# Editing a nanobody against an ArsR-type domain protein

The target is an HTH arsR-type domain-containing protein from Methanobacterium, with this sequence: MLTEFFRNYPRIRVIDLLLSHPYTEYSKKDIAECADIARGTLYEFFDELNKYKLIKPTRKIGNTQLYSIDMDSLAVKALNAFQNILAATGIGEEVEVHGEVEDIDGLFNDIDKIFEDEMGSR

The starting nanobody, numbered sequentially along its chain rather than by an antibody scheme, is: QVQLVESGGGLVQAGDSLRLSCAASGRTDGIYFMGWFRQAPGKERERVASIIIPIGKIDYADSVKGRFTISRDNAKRTLYLQMNTLKPEDTAVYYCAALLVDMAPYWGQGTQVTVSS

A model of the two together, with the target as the first chain:
């Protein structure tokens, strides 16, 4: 869905994957394979996904660290609200429009909190 | 990464107009939110005007509604803030901000706007 409004870049493909599978745990290898991108490409931006709280470490299996989407973070909440608004406005050709438009104010408020947290973390 | 550069600030009289510009460069393809924030001396930074780029939705702070207009140049990734009927209370450093789809936040360095009575 996000790739309909942004270019089909590796970073956006990974974000779409994570939003579509909120309870799945992935290794970095799994993320690259499922998003159909090279592992070297994932490594260019992976640390930013953790830094901005899109993903969180969960558990290790052997020496492999697993990650999942951080459903409790403001970042993920804002992205979900954004997708719901896009679906409700009928902009996406591959997305069913079923939502309510009331989330627009909520999206602006979530974005405000993200910037407030950034300023507070200095 | 993204760089934001503000321009257009200055010293003006109450009732005057100013137009601020914010040029975005770098990896701008993923920007989905841009906005203007301001911080007056001794105050917390507050959002003034903002836009969610893909859907064109705009929000204004109550204190600037009807006086300020946010817009952008579709080709240049430049955000504008037209500030009309300026008041001394609008005196602040104005910051451009952007949020990328991976939720990475970016700030400009700010531009001073001073409105004398």

All structures and binding outcomes described here are computational predictions, not measurements.

## The CDR3 edge and CDR2

The first candidate makes the CDR3 edit A104->R, and predicted binding is weaker than for the starting design, which serves as the baseline. The binder's alanine rests against target Y52. With arginine there, the prediction finds no reliable placement for the nanobody, so there are no new contacts to read. A long, charged side chain may suit this spot less well than a methyl group does. The edit is dropped.

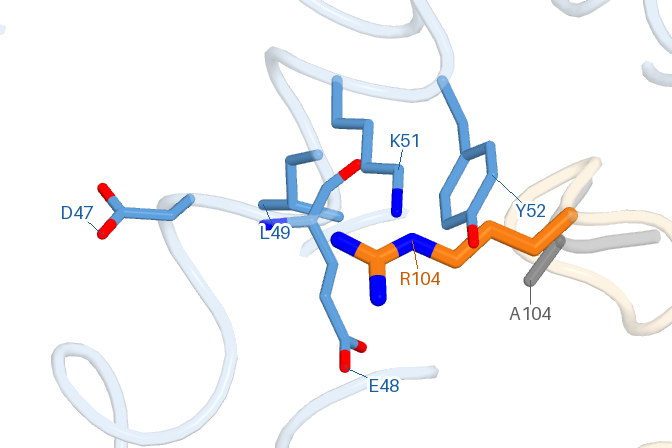
A104->R, laid onto the earlier design's pose near target E48, K51 and Y52, with the old side chain in gray, the new one in orange and target residues in blue. Dashes in these pictures mark polar contacts in a single prediction; the text counts only contacts that most of the models share.

In CDR2, I52->L comes out ahead in the prediction. The binder's isoleucine touches target F82, L107 and F108, while leucine keeps L107 and F108 and lets go of F82. Its neighbors adjust too: binder Y32 and V101 both reach target L79, while binder Y32 loses target I111 and binder P54 loses target F82. Leucine is about as large and hydrophobic as isoleucine but branches one carbon farther from the backbone, so the gain plausibly reflects shape, although the contacts do not single out a cause. L52 enters the baseline.

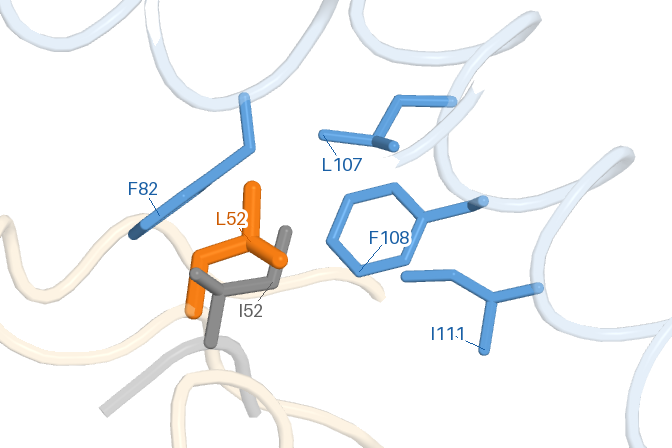
I52->L beside target F82, L107, F108 and I111.

Combining K57->I in CDR2 with A104->R is predicted to be severely damaging. In the baseline, binder K57 lies against target I104 and binder A104 against target Y52; the candidate has no dependable bound structure. Lysine can pack with its hydrocarbon stem while leaving its charge in water, which isoleucine cannot imitate. Still, A104->R has already been unfavorable alone, and the share due to K57->I is unknown. Neither edit is kept.

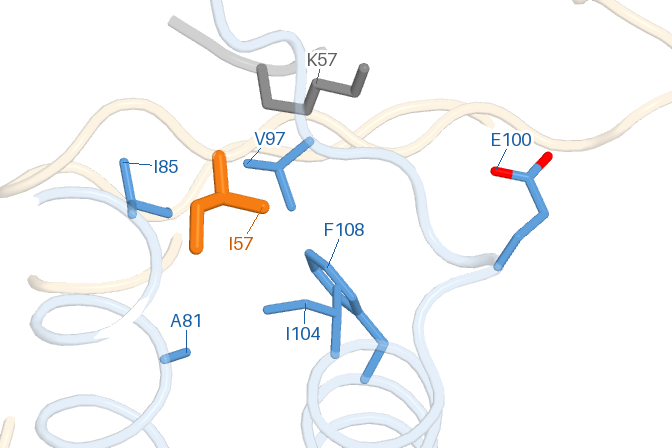
K57->I among target residues including I85, E100, I104 and F108.

## CDR1 and CDR3 around target F6

The next candidate pairs G30->E in CDR1 with L100->D in CDR3, and computed binding goes down sharply. Binder G30 only grazes target F6 and I12, and binder L100 has no consistent target contact. The edited nanobody cannot be placed with confidence. A carboxylate near those hydrophobic target residues could be costly, or the leucine could be supporting its own loop, but the pair does not separate these possibilities. The baseline stands.

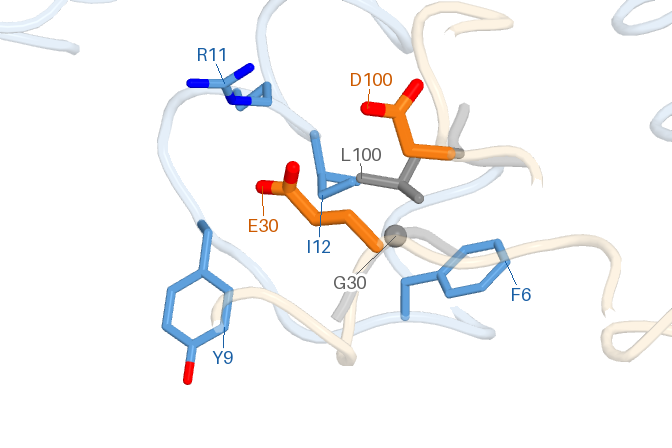
G30->E and L100->D, laid onto the earlier design's pose near target F6, Y9, R11 and I12.

With V101->L in CDR3, predicted binding is weaker. The binder's valine sits among target F6, I12, I15 and L79, a thoroughly nonpolar setting. Leucine preserves that chemistry and adds a carbon, yet no trustworthy complex emerges. The contacts do not explain the loss, which may depend on the surrounding residues of this particular baseline. Valine stays.

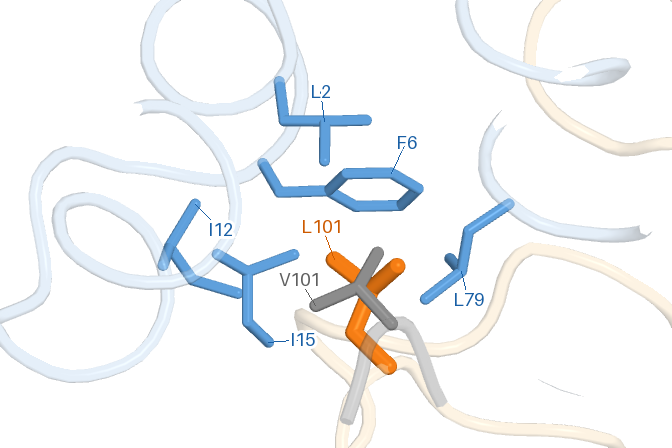
V101->L with target L2, F6, I12, I15 and L79.

The CDR1 edit Y32->W is computed to be highly favorable. The binder's tyrosine contacts target L79 and F82. Tryptophan keeps F82 and, in place of L79, reaches F6, L107 and I111. Meanwhile binder L99 gives up target I114, and binder V101 gives up target L79.

The broad indole ring now bridges hydrophobic residues from widely separated stretches of the target sequence. It probably fills a space that tyrosine only partly occupies, burying more nonpolar surface with one rigid side chain. W32 joins L52 in the baseline.

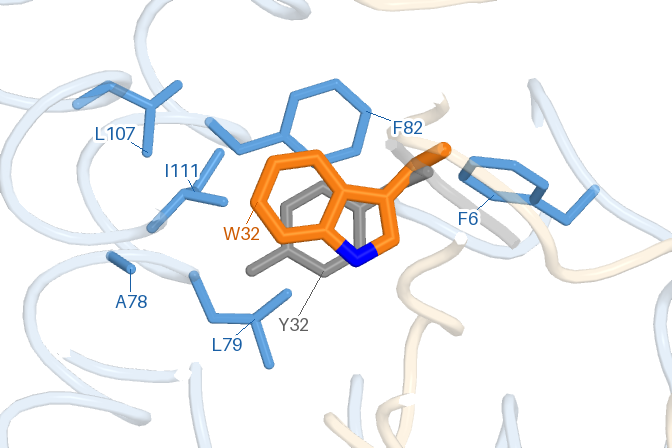
Y32->W surrounded by target F6, A78, L79, F82, L107 and I111.

## CDR3 and the target's C-terminal helix

A104->R, now made on the tryptophan-containing baseline, comes out behind in the prediction. This time the new contacts can be read. Where the binder's alanine simply touches target Y52, arginine packs against it, hydrogen-bonds to it and forms a salt bridge with target E48. These attractive-looking contacts do not explain the result. One possibility is that stripping water from the charged groups and immobilizing a flexible side chain cost more than the interactions return. Alanine is retained.

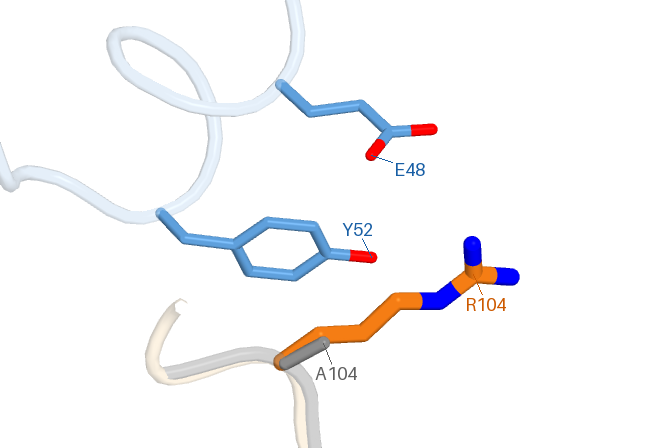
A104->R next to target E48 and Y52.

Predicted binding is much weaker when F33->D in CDR1 accompanies L99->F in CDR3. Binder F33 covers target F108, I111 and F115, and binder L99 shares the latter two. With both replaced, the bound arrangement becomes uncertain. Aspartate would put a charge against a hydrophobic helix face, and phenylalanine might crowd the space that leucine occupies. Either could be responsible, and both are discarded.

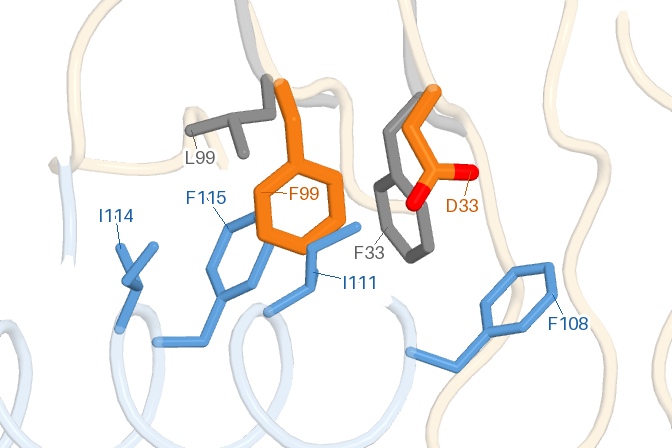
F33->D and L99->F, laid onto the earlier design's pose by target F108, I111, I114 and F115.

L99->P on its own sends computed binding far down. The binder's leucine packs against target I111 and F115, whereas the proline candidate yields no convincing complex. Proline has a shorter reach, lacks a backbone NH and restricts the chain's geometry, so it may disturb both the packing and the shape of CDR3. The baseline keeps leucine.

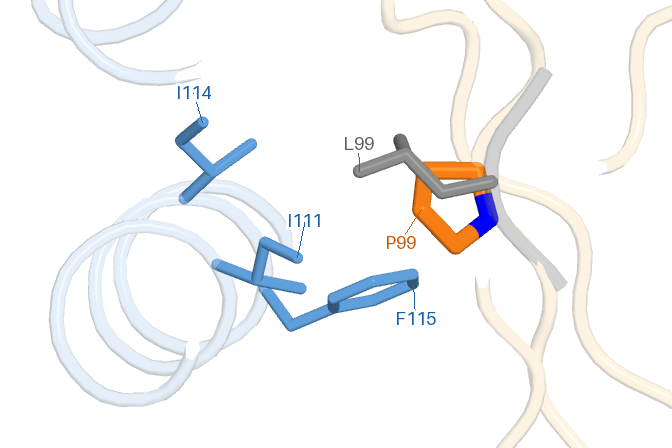
L99->P near target I111, I114 and F115.

## Around target F82, E48 and I12

Together, P54->Q in CDR2 and D102->S in CDR3 are predicted to be advantageous. Binder P54 touches target F6, F82 and L86, and glutamine retains F6 and F82. Binder D102 makes a salt bridge with target R11 but also lies close to the like charge of target E48. Serine gives up the bridge and instead packs against E48 and hydrogen-bonds to it. Elsewhere, binder D29 loses contact with target R7, and binder R47 with target F108.

Exchanging a repulsion for a hydrogen bond is a reasonable explanation, but releasing the proline's backbone constraint could also matter. Neither edit is tested alone, so the credit belongs to the pair. Both pass into the baseline.

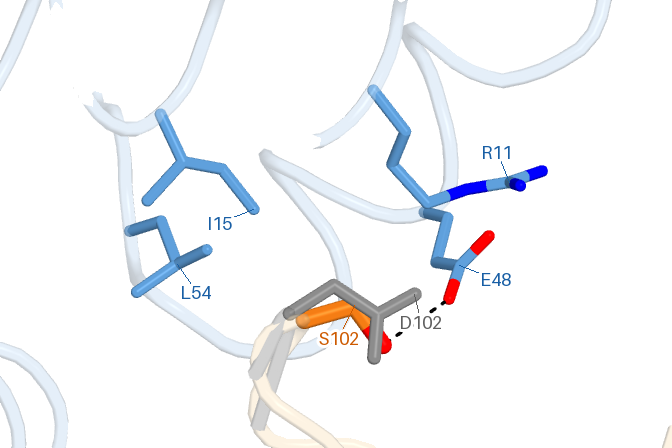
D102->S with target R11, I15, E48 and L54.

The pair G30->S and V101->L leaves predicted binding about the same. Binder G30 just brushes target F6, and serine makes similarly faint contact with F6 and I12. At binder position 101, valine touches target F6, I12 and I15, while leucine trades I15 for L2 and F82. The nonpolar contact appears to be redistributed without being improved, and the pair is not adopted.

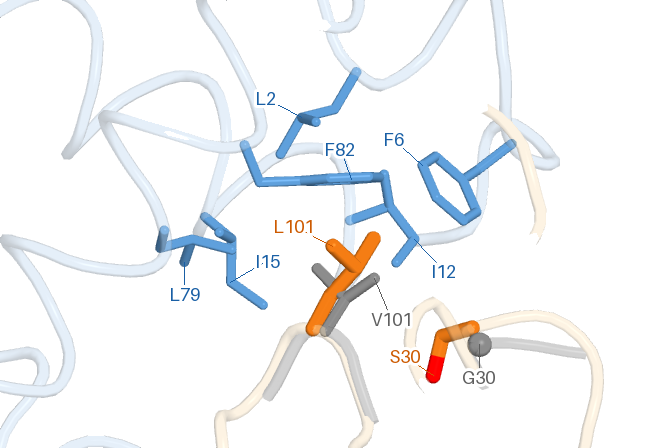
V101->L and G30->S near target L2, F6, I12, I15, L79 and F82.

V101->L alone is predicted to be tolerated on this baseline, with no clear gain. The binder's leucine again contacts target L2, F6, I12 and F82 and leaves I15. Binder M103 picks up target I114, while binder S50 loses target F108. This result suggests that the serine in the preceding pair was not masking a benefit. The same edit was unfavorable before W32, Q54 and S102 arrived in the binder, so its effect seems to depend on context. Valine remains.

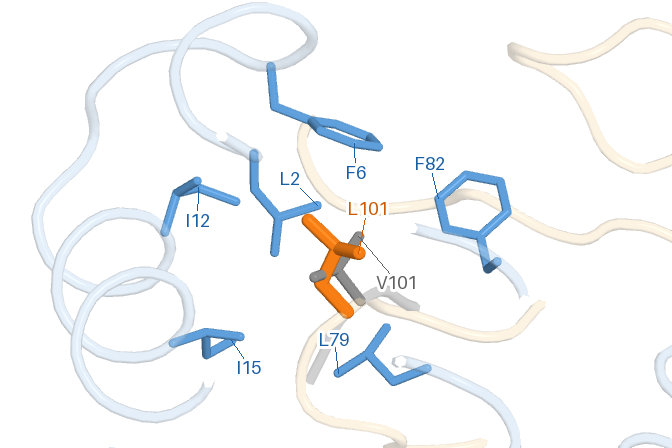
V101->L among target L2, F6, I12, I15, L79 and F82.

## The surface around target F108

The CDR2 edit L52->R is computed to be strongly unfavorable. The binder's leucine lies on target L107 and F108, and with arginine the nanobody has no reliable docking position. Those target side chains offer nothing to compensate a buried positive charge. Taken with the earlier preference for leucine over isoleucine, this suggests a site sensitive to both polarity and shape. The edit is rejected.

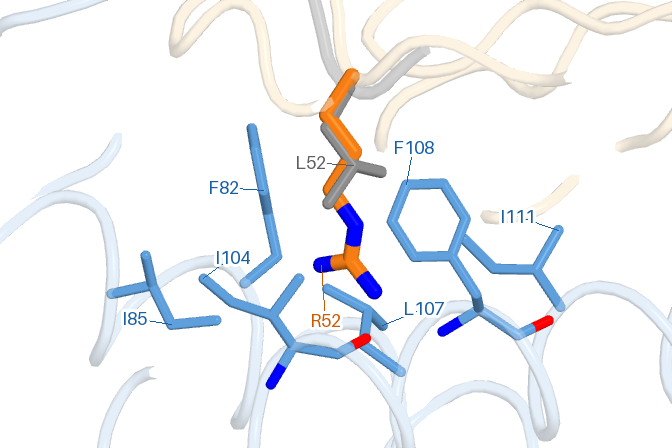
L52->R, laid onto the earlier design's pose among target F82, I85, I104, L107, F108 and I111.

With F33->H in CDR1, the candidate comes out behind in the prediction. The binder's histidine touches the same target residues as phenylalanine: F108, I111 and F115. In the framework, binder F37 gains contact with target F115, and binder R45 comes near the like charge of target R122. That repulsion may contribute, but the ring itself is a likely cause, since a smaller, more polar ring can have the same neighbors and bury less hydrophobic surface. Phenylalanine is kept.

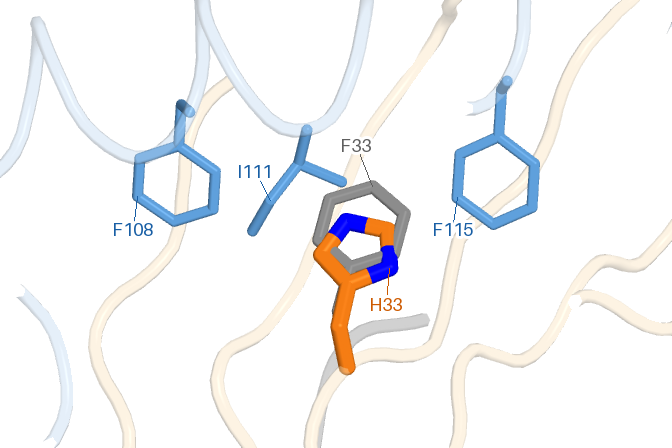
F33->H against target F108, I111 and F115.

Computed binding hardly moves with I58->L in CDR2. The binder's isoleucine only skims target F108, and leucine makes no lasting target contact. Nearby, binder R47 shifts its packing from target D112 to F108, binder S50 loses F108, and binder I55 gains target T89. The same substitution mattered at binder position 52, but here it probably lies too far toward the margin to count. The baseline is unchanged.

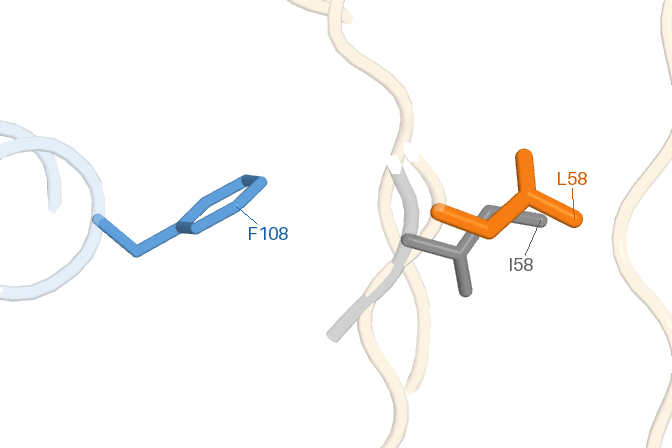
I58->L beside target F108.

## CDR1 near target Y9

D29->Y is predicted to be very damaging. The binder's aspartate packs against target Y9; tyrosine does so too and adds a hydrogen bond to target R11. Binder F37, R47 and I55 gain contacts with target F115, F108 and T89 respectively, while binder R47 stops packing on target D112. These changes do not account for so large a loss. Aspartate may help shape CDR1, or its charge may complement target R7 and R11. It stays in the baseline.

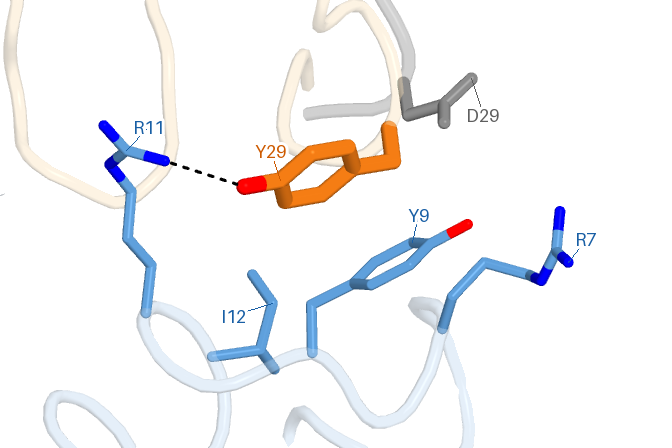
D29->Y with target R7, Y9, R11 and I12.

## CDR3 between target F115 and E48

For L99->Q with S102->A, predicted binding is far weaker. Binder L99 packs on target I111 and F115, and binder S102 hydrogen-bonds to target E48. The candidate gives no credible bound structure. Glutamine brings a polar amide to a hydrophobic surface, and alanine removes the hydrogen-bonding hydroxyl, so either edit could hurt. Neither is carried forward.

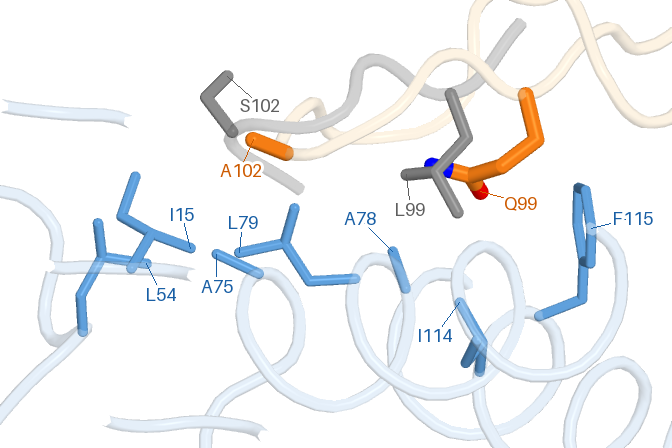
S102->A and L99->Q with target residues including I15, L54, L79, I114 and F115.

## The CDR1 rim

G30->L comes out level with the baseline in the prediction. The binder's glycine scarcely reaches target F6, whereas leucine packs against target Y9 and I12. At the same time, binder V101 loses target I15. There is evidently room for a side chain here, but the new packing may be too peripheral to help, or may be offset by that loss. Glycine is retained.

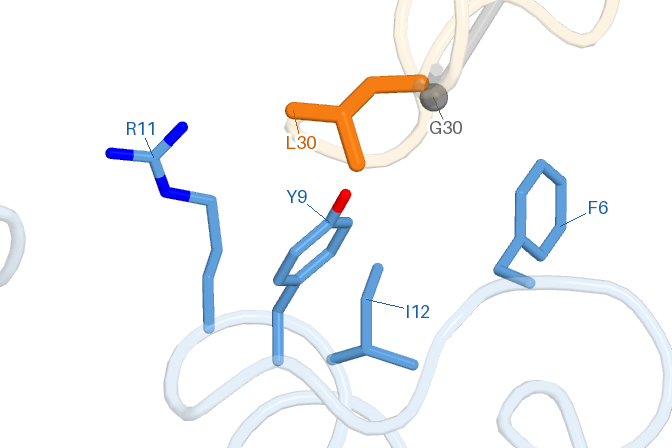
G30->L near target F6, Y9, R11 and I12.

The neighboring edit I31->L is also predicted to be tolerated, with essentially no change. Either binder side chain has only glancing contact with target F6, and the edit costs binder V101 its contact with target I12. A conservative swap at a position so little engaged would be expected to matter little. It is not kept.

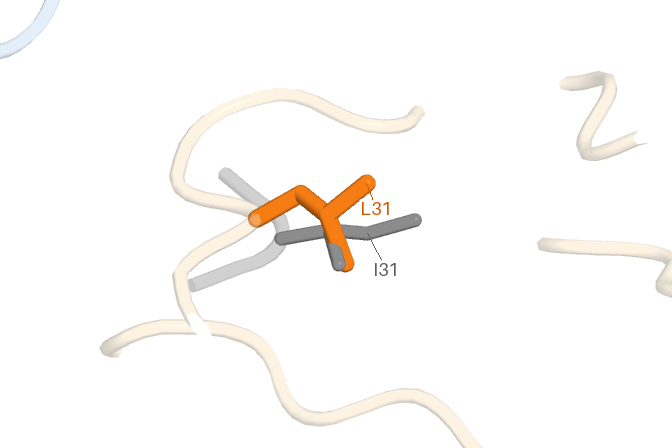
I31->L, with no target residue close enough to be drawn.

## What this target wants from a binder

The best design overall carries Y32->W, I52->L, P54->Q and D102->S. Its predicted binding is much stronger than that of the starting nanobody, and its interface is modelled with confidence. Its sequence is: QVQLVESGGGLVQAGDSLRLSCAASGRTDGIWFMGWFRQAPGKERERVASILIQIGKIDYADSVKGRFTISRDNAKRTLYLQMNTLKPEDTAVYYCAALLVSMAPYWGQGTQVTVSS

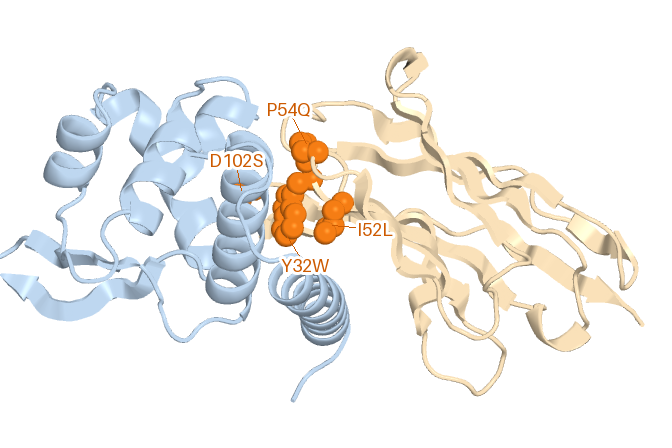
The whole final complex, with the target in pale blue, the binder in pale orange and side chains that differ from the start as orange spheres.

The predictions favor a well-fitted hydrophobic center. Binder position 32 does best with the large tryptophan ring, which in the final model spans target F6, L79, F82, L107 and I111. Leucine is preferred at binder 52, against target L107 and F108. Phenylalanine at binder 33 and leucine at binder 99 cover target I111 and F115. A modest aliphatic side chain suffices at binder 101, near target F6, I12 and I15, where leucine never improves on valine. Binder M103, P105 and W107 extend the packing in the model, though no candidate tests them.

At the edges, the predictions favor serine at binder 102, facing target E48, in combination with glutamine at binder 54. They also prefer alanine to arginine at binder 104, and aspartate to tyrosine at binder 29. Binder positions 30, 31 and 58 accept some substitutions but show no gain.

The predictions argue against charged or more polar side chains in the hydrophobic center, and against proline at binder 99. They also warn against trusting an added hydrogen bond or salt bridge on sight, since such contacts can accompany weaker computed binding on this target.